Client: The target is a MarR family DNA-binding transcriptional regulator from Actinomycetes: MDRIEEFGLLLKALARETDRRINDLLRPLGITASQAEALQLLDRYGPLSLGELGTLLIAEGGHPSRLVDRLVASGFARRENSSDDRRRIEISCTPRGSELARAAREHKEAFRAWLQDQLAGADLGAATAVLETCLTDTPLAETVRQRRERALADEITP

The starting design is a 92-residue minibinder: MEGMSFEEKKKLFIKKLDMRGYEALDWFQYQVKRRGIDLNDPEQRENVRQAFRQEYWEMVDDLKEAFGPDIEFLSKEELEAILEGFLNELLN

Predicted structure:
């Protein structure tokens, strides 16, 4: 097996194991990975339009409106007209949705700690650069860029 | 909704349809921009029109189910007029 074939194998295996672990961690909360991701984005950056939210989602592969429908039906999110533009529909967490977002973040901390332990001594900068190269000119490259920009802005203006 | 008059239900139906229509408009405007869709190209323009029409009628069906599928708050002509308003804003 050459290095490219081995890299592809490991990437596929890691993605699947990561998805399984995240869903296992979220199971006590009764929400999916897509729901948790949306709630965390809304809790941190909301209110957001459907377009803005959809641009930030990685875990949801489909039309974001149905994901939002499920969150609203479950009492975790709400739709409102913007006070600045009544034609703009904004999505935000309910108090219950915000609680779930924070709980999901806490549960994922165990996974982050595990990953940090597994990567002790690894060159994450080099690994990250390789992964970025693989994403070049894919649809999710823009999502990653947008997520990074929002995270950086939030740290600069705490 | 039990206890609401027909007119109260109709006002709520229209409000929800309007809200969901603007939400869909926002999402479609983002997708047009993000994907570099050229609305001056007749084929791409027609593809966007048909996709929005499909989304709109799915929303109408969902709302009818929620309010009582046998109750007609708006005629098909009235629903088409609302759709054309959204399409005009999306495409122009």
């Amino acid at each position: 097996m050459d290095r490219i074939e081995e890299f592809g194998l490991l990437l596929k295996a890691l993605a699947r194991e990561t998805d399984r672990r995240i869903n296992d961690l979220l199971r006590p909360l009764g929400i999916t990975a897509s729901q948790a991701e949306a709630l965390q984005l809304l809790d941190r950056y909301g209110p957001l339009s459907l377009g803005e939210l959809g641009t930030l989602l990685i875990a949801e592969g489909g039309h974001p409106s149905r994901l939002v429908d499920r969150l609203v039906a479950s009492g975790f999110a709400r739709r409102e007209n913007s006070s600045d533009d009544r034609r703009r529909i904004e999505i935000s967490c309910t108090p219950r949705g915000s609680e779930l977002a924070r709980a999901a973040r806490e549960h994922k901390e165990a996974f982050r700690a595990w990953l940090q332990d597994q990567l002790a001594g690894a060159d994450l900068g080099a690994a990250t650069a390789v992964l970025e190269t693989c994403l070049t000119d894919t649809p999710l490259a823009e999502t990653v860029r947008q997520r990074r920009e929002r995270a950086l802005a939030d740290e600069i203006t705490p | 909704m039990e206890g609401m008059s027909f007119e109260e239900k109709k006002k709520l139906f229209i409000k929800k349809l309007d809200m969901r229509g603007y939400e869909a408009l926002d999402w479609f405007q983002y997708q047009v921009k993000r994907r570099g869709i050229d609305l001056n190209d007749p084929e791409q323009r027609e593809n966007v029109r048909q996709a929005f029409r499909q989304e709109y009628w799915e929303m109408v069906d969902d709302l009818k189910e929620a309010f009582g599928p046998d109750i007609e708050f708006l005629s098909k002509e009235e629903l088409e007029a609302i759709l054309e308003g959204f399409l005009n804003e999306l495409l122009n």

Where do they meet?

Consultant: Binder helix 1 runs from target R79, R87 and I89, across S49 to E52, to P139, E142 and T143. Helix 2 faces target H63 and R66, and helix 3 reaches R87. Every structure and outcome here is predicted, not measured. Each design modifies the parent sequence, the best so far, and all swaps are in the binder.

Client: Up, down or flat: how does E55Y affect binding?

Consultant: Up, by a large predicted margin. On helix 2, the glutamate rests against target H63, whereas the tyrosine hydrogen-bonds to target S65. Its longer reach may help, though several other contacts also shift. E55Y enters the parent sequence.

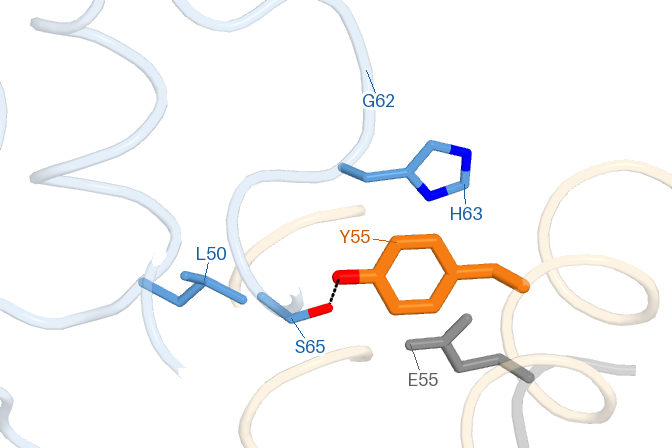
E55Y near target H63 and S65, with the old side chain gray, the new one orange and target residues blue. The close-ups each come from a single predicted structure, whose polar contacts are dashed; the description keeps to bonds found in a majority of the models.

Client: Would W27Y with Y30A make the binder better?

Consultant: Probably, yes. On helix 1, Y27 keeps tryptophan's contacts with target L50 and P64 and trades G54 for G51. Position 30 keeps target G51 but loses E52. Smaller side chains may seat the helix more snugly, though neither swap earns separate credit. Both carry forward.

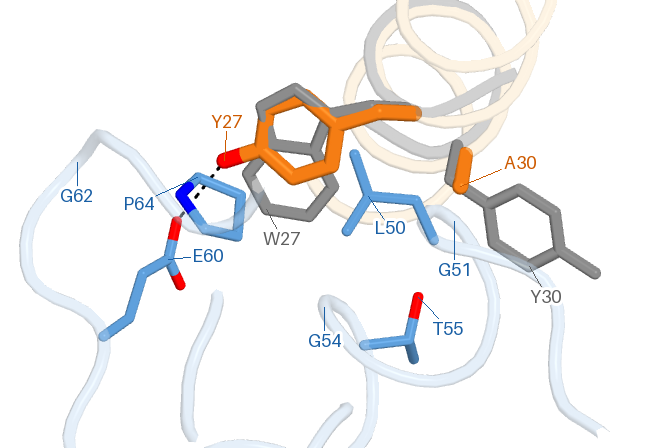
W27Y and Y30A near target L50, G51, G54 and P64.

Client: Can R20T with D26E be regarded as beneficial?

Consultant: No, the pair is predicted to be detrimental. Threonine loses arginine's salt bridge to target D69 and its contact with R79. The longer E26 still hydrogen-bonds to target S49 and the G51 backbone, but misses the L50 backbone. Either helix 1 change could be responsible.

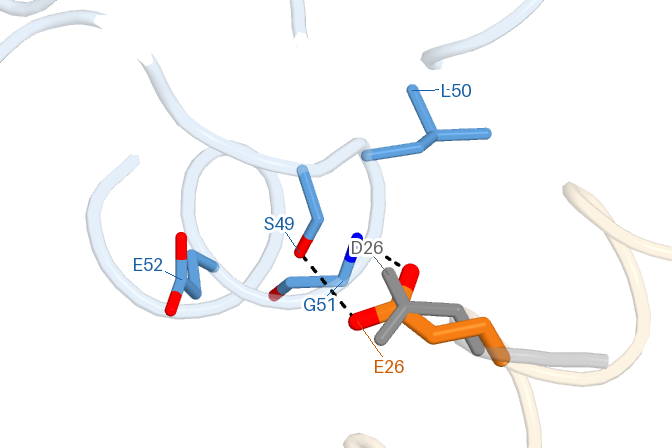
D26E beside target S49, L50 and G51.

Client: If E58V and D62Q were the only differences from the parent sequence, would binding remain the same?

Consultant: No, it is predicted to fall sharply. In the parent sequence, these helix 2 acids hydrogen-bond to target H63 and form a salt bridge with R66, respectively. The variant has no reliable bound model, so blaming the lost carboxylates is an inference.

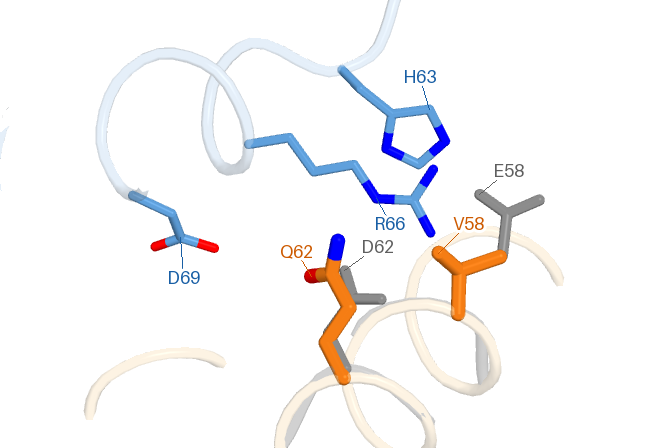
E58V and D62Q, laid onto the parent sequence's pose, near target H63, R66 and D69.

Client: Up, down or flat for E23W?

Consultant: Far down, by prediction. E23, on helix 1, lies against target L50 and I89 while pairing with R79. Tryptophan is bulky and uncharged, which plausibly spoils both fit and pairing, but the variant cannot be placed with confidence.

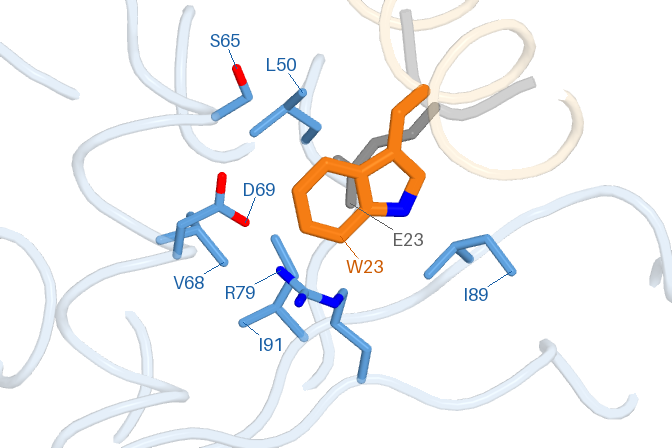
E23W among target L50, R79 and I89.

Client: Would M19Q with E23Y improve the binder?

Consultant: Probably not; it looks far worse, with no trustworthy placement. Glutamine makes a hydrophobic helix 1 contact with target I89 polar, and tyrosine again removes the charge facing target R79. The second swap might suffice, but it isn't isolated here.

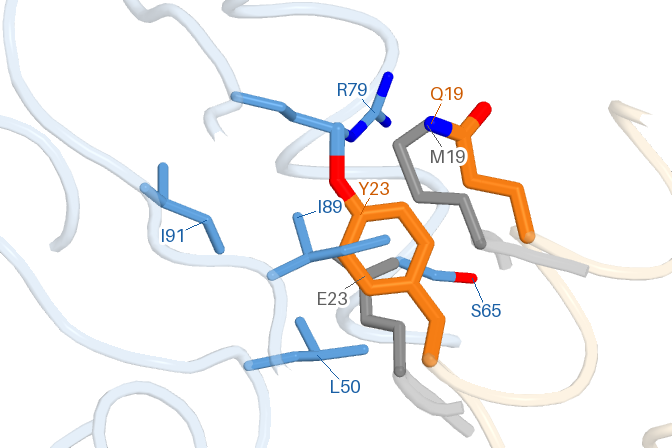
M19Q and E23Y near target L50, R79 and I89.

Client: Is A30Q beneficial for engaging the target?

Consultant: No, it is computed to be detrimental. Both residues touch target G51, so the larger polar side chain gains no partner. Nearby, binder R34 leaves target T55 and bonds to the P139 backbone. This spot may simply suit something small.

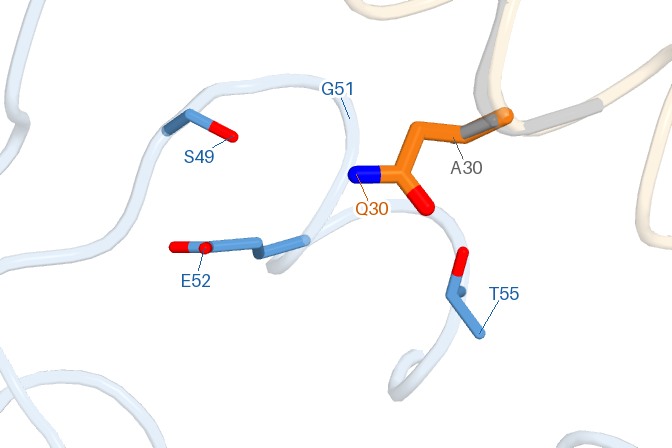
A30Q near target G51, E52 and T55.

Client: With only R34M and Y55E changed, would binding remain the same?

Consultant: Yes, predicted binding stays about level, so the parent sequence stands. M34, on helix 1, keeps target T55 and E142 but loses P139 and the hydrogen bond to T143. E55 exchanges the bond to target S65 for contact with H63. The swaps could offset each other, or both matter little.

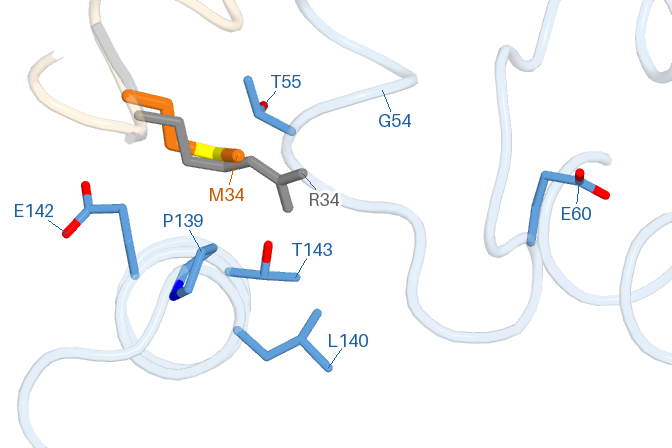
R34M near target T55, P139, E142 and T143.

Client: Does D26L send binding up, down or flat?

Consultant: Steeply down in the prediction, leaving no dependable pose. Aspartate hydrogen-bonds to target S49 and the backbone of L50 and G51. A leucine side chain can make none of those bonds, which likely explains the drop.

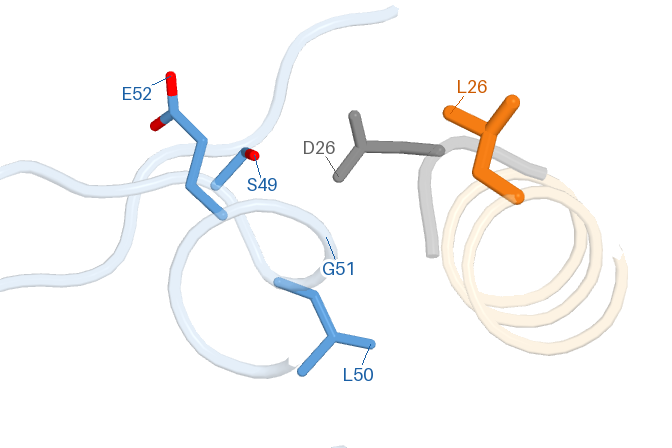
D26L beside target S49, L50 and G51.

Client: Would Y55E with L83M make the binder better?

Consultant: Probably not; it looks unchanged, and neither swap is kept. Position 55 again trades target S65 for H63, while position 83, on helix 3, has no lasting target contact either way. Tyrosine's large early advantage doesn't show in this background, and the contacts don't say why.

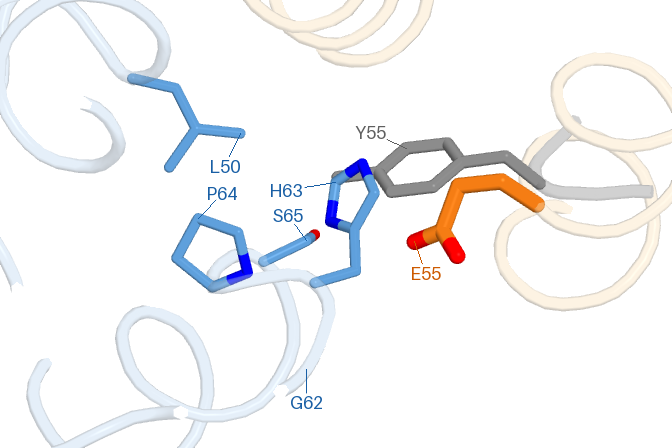
Y55E near target H63, P64 and S65.

Client: Can L25E with Y55L be considered beneficial?

Consultant: No, it is predicted to be strongly detrimental, and its placement is uncertain. Leucine cannot make tyrosine's bond to target S65, but the designs with Y55E tolerate that loss. L25 only grazes target R87, so a charge there might instead disturb helix 1 within the binder's fold. The two effects can't be separated.

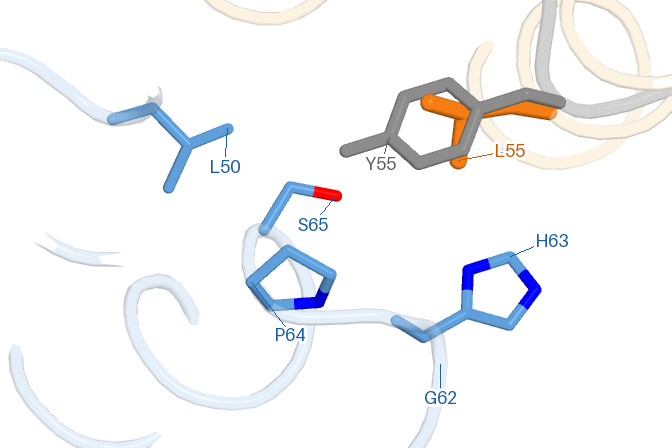
Y55L, laid onto the parent sequence's pose, near target H63 and S65.

Client: If R34L and A66E were the only differences, would binding stay the same?

Consultant: No, it is expected to increase. Leucine gives up arginine's contacts with target P139 and T143 but stays against T55 and E142, whose carbon atoms may suit a compact hydrophobic neighbor. Binder position 66, on helix 2, makes no stable target contact before or after, though it could act indirectly. Both swaps join the parent sequence.

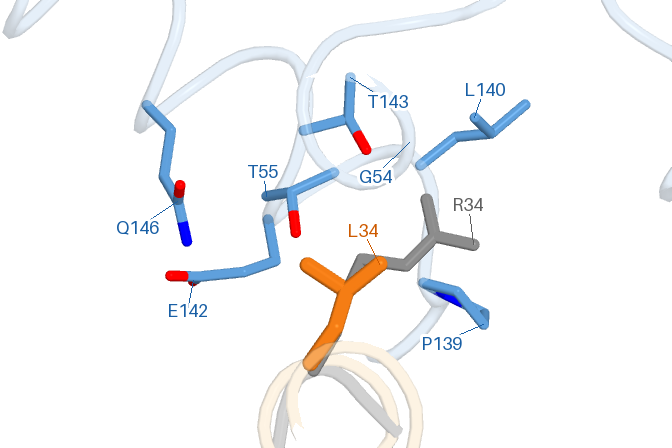
R34L near target T55, P139, E142 and T143.

Client: Up, down or flat for Y22R with L34S?

Consultant: Down, as modelled. On helix 1, R22 keeps tyrosine's contact with target R87 and adds a bond to its backbone, though both side chains are now positive. Serine only brushes target T55, E142 and Q146. Losing leucine's packing is a plausible cause, but either swap may contribute.

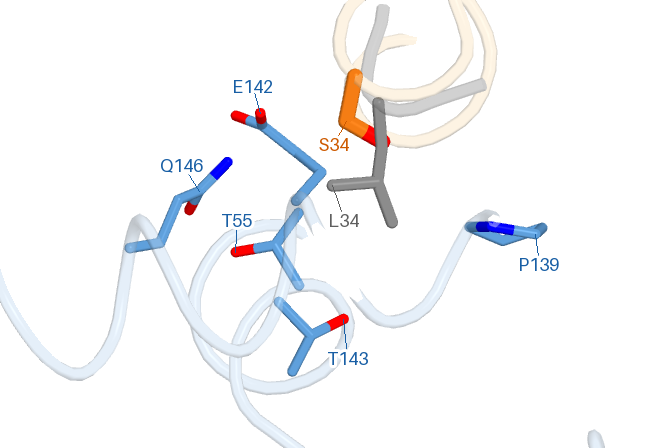
L34S near target T55, E142 and Q146.

Client: Would D26N with Y27L give a better binder?

Consultant: Probably not; it looks far worse. Asparagine keeps the bonds to target S49 and G51 but loses the charge and the L50 backbone bond. Leucine retains target L50 and P64 but loses G51, and binder E58 lets go of target H63. Together they may loosen the fit around L50 and G51.

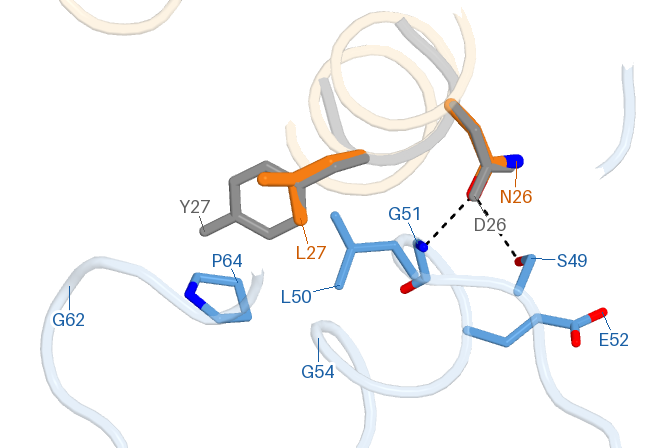
D26N and Y27L near target S49, L50, G51 and P64.

Client: Can E23V be regarded as beneficial?

Consultant: No, the predicted harm is large. Valine still touches target L50 and I89, but the R79 salt bridge goes, and binder R20 and Y27 lose some packing. Since small and large uncharged replacements both fare badly, the charge probably matters.

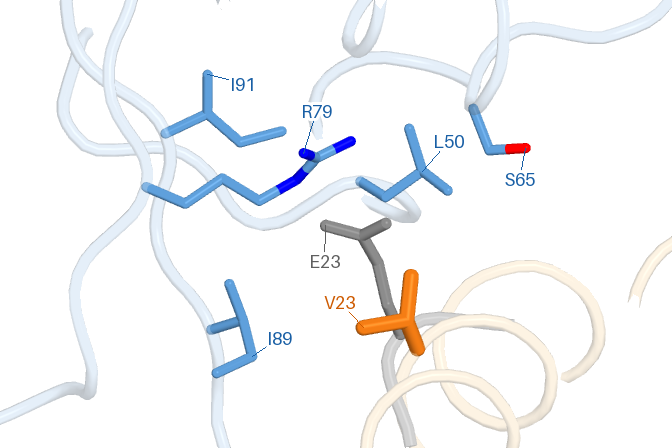
E23V among target L50, R79 and I89.

Client: With just L34R and Y55D, would binding remain the same?

Consultant: No, it is predicted to decrease. Arginine trades leucine's packing against target T55 and E142 for hydrogen bonds to T143 and the P139 backbone. In this parent sequence Y55 rests against target H63; aspartate bonds to that histidine, while binder E58 loses its own bond there. The new polar contacts apparently don't repay what is lost.

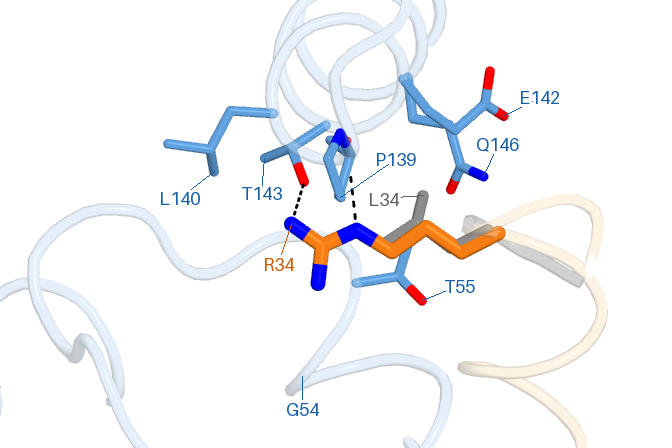
L34R near target T55, P139, E142 and T143.

Client: Which design ranks best overall?

Consultant: The one carrying W27Y, Y30A, R34L, E55Y and A66E. It ranks far above the start, with a confidently predicted interface: MEGMSFEEKKKLFIKKLDMRGYEALDYFQAQVKLRGIDLNDPEQRENVRQAFRQYYWEMVDDLKEEFGPDIEFLSKEELEAILEGFLNELLN

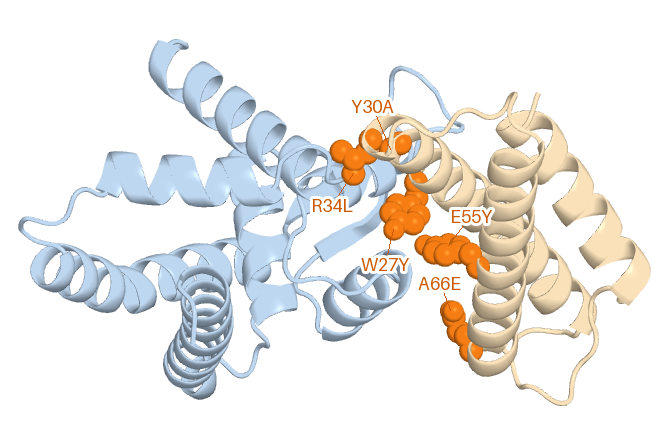
The whole final complex, with the target pale blue, the binder pale orange and side chains that differ from the start as orange spheres.

Client: What does this target want from a binder?

Consultant: The predictions most clearly favor two acids on helix 1: E23 to pair with target R79, and D26 to hydrogen-bond to target S49 and the L50 and G51 backbone. They also prefer alanine to glutamine at binder position 30, against target G51.

Paired swaps suggest the rest: Y27 against target L50 and P64, hydrophobic L34 against target T55 and E142, and R20, E58 and D62 facing target D69, H63 and R66, respectively. Tyrosine suits binder position 55, near target H63 and S65, although its advantage over glutamate seems to depend on context.

They argue against hydrophobic replacements at binder positions 23 and 26, neutralizing 58 and 62 together, and, less certainly, giving up the packing at 34.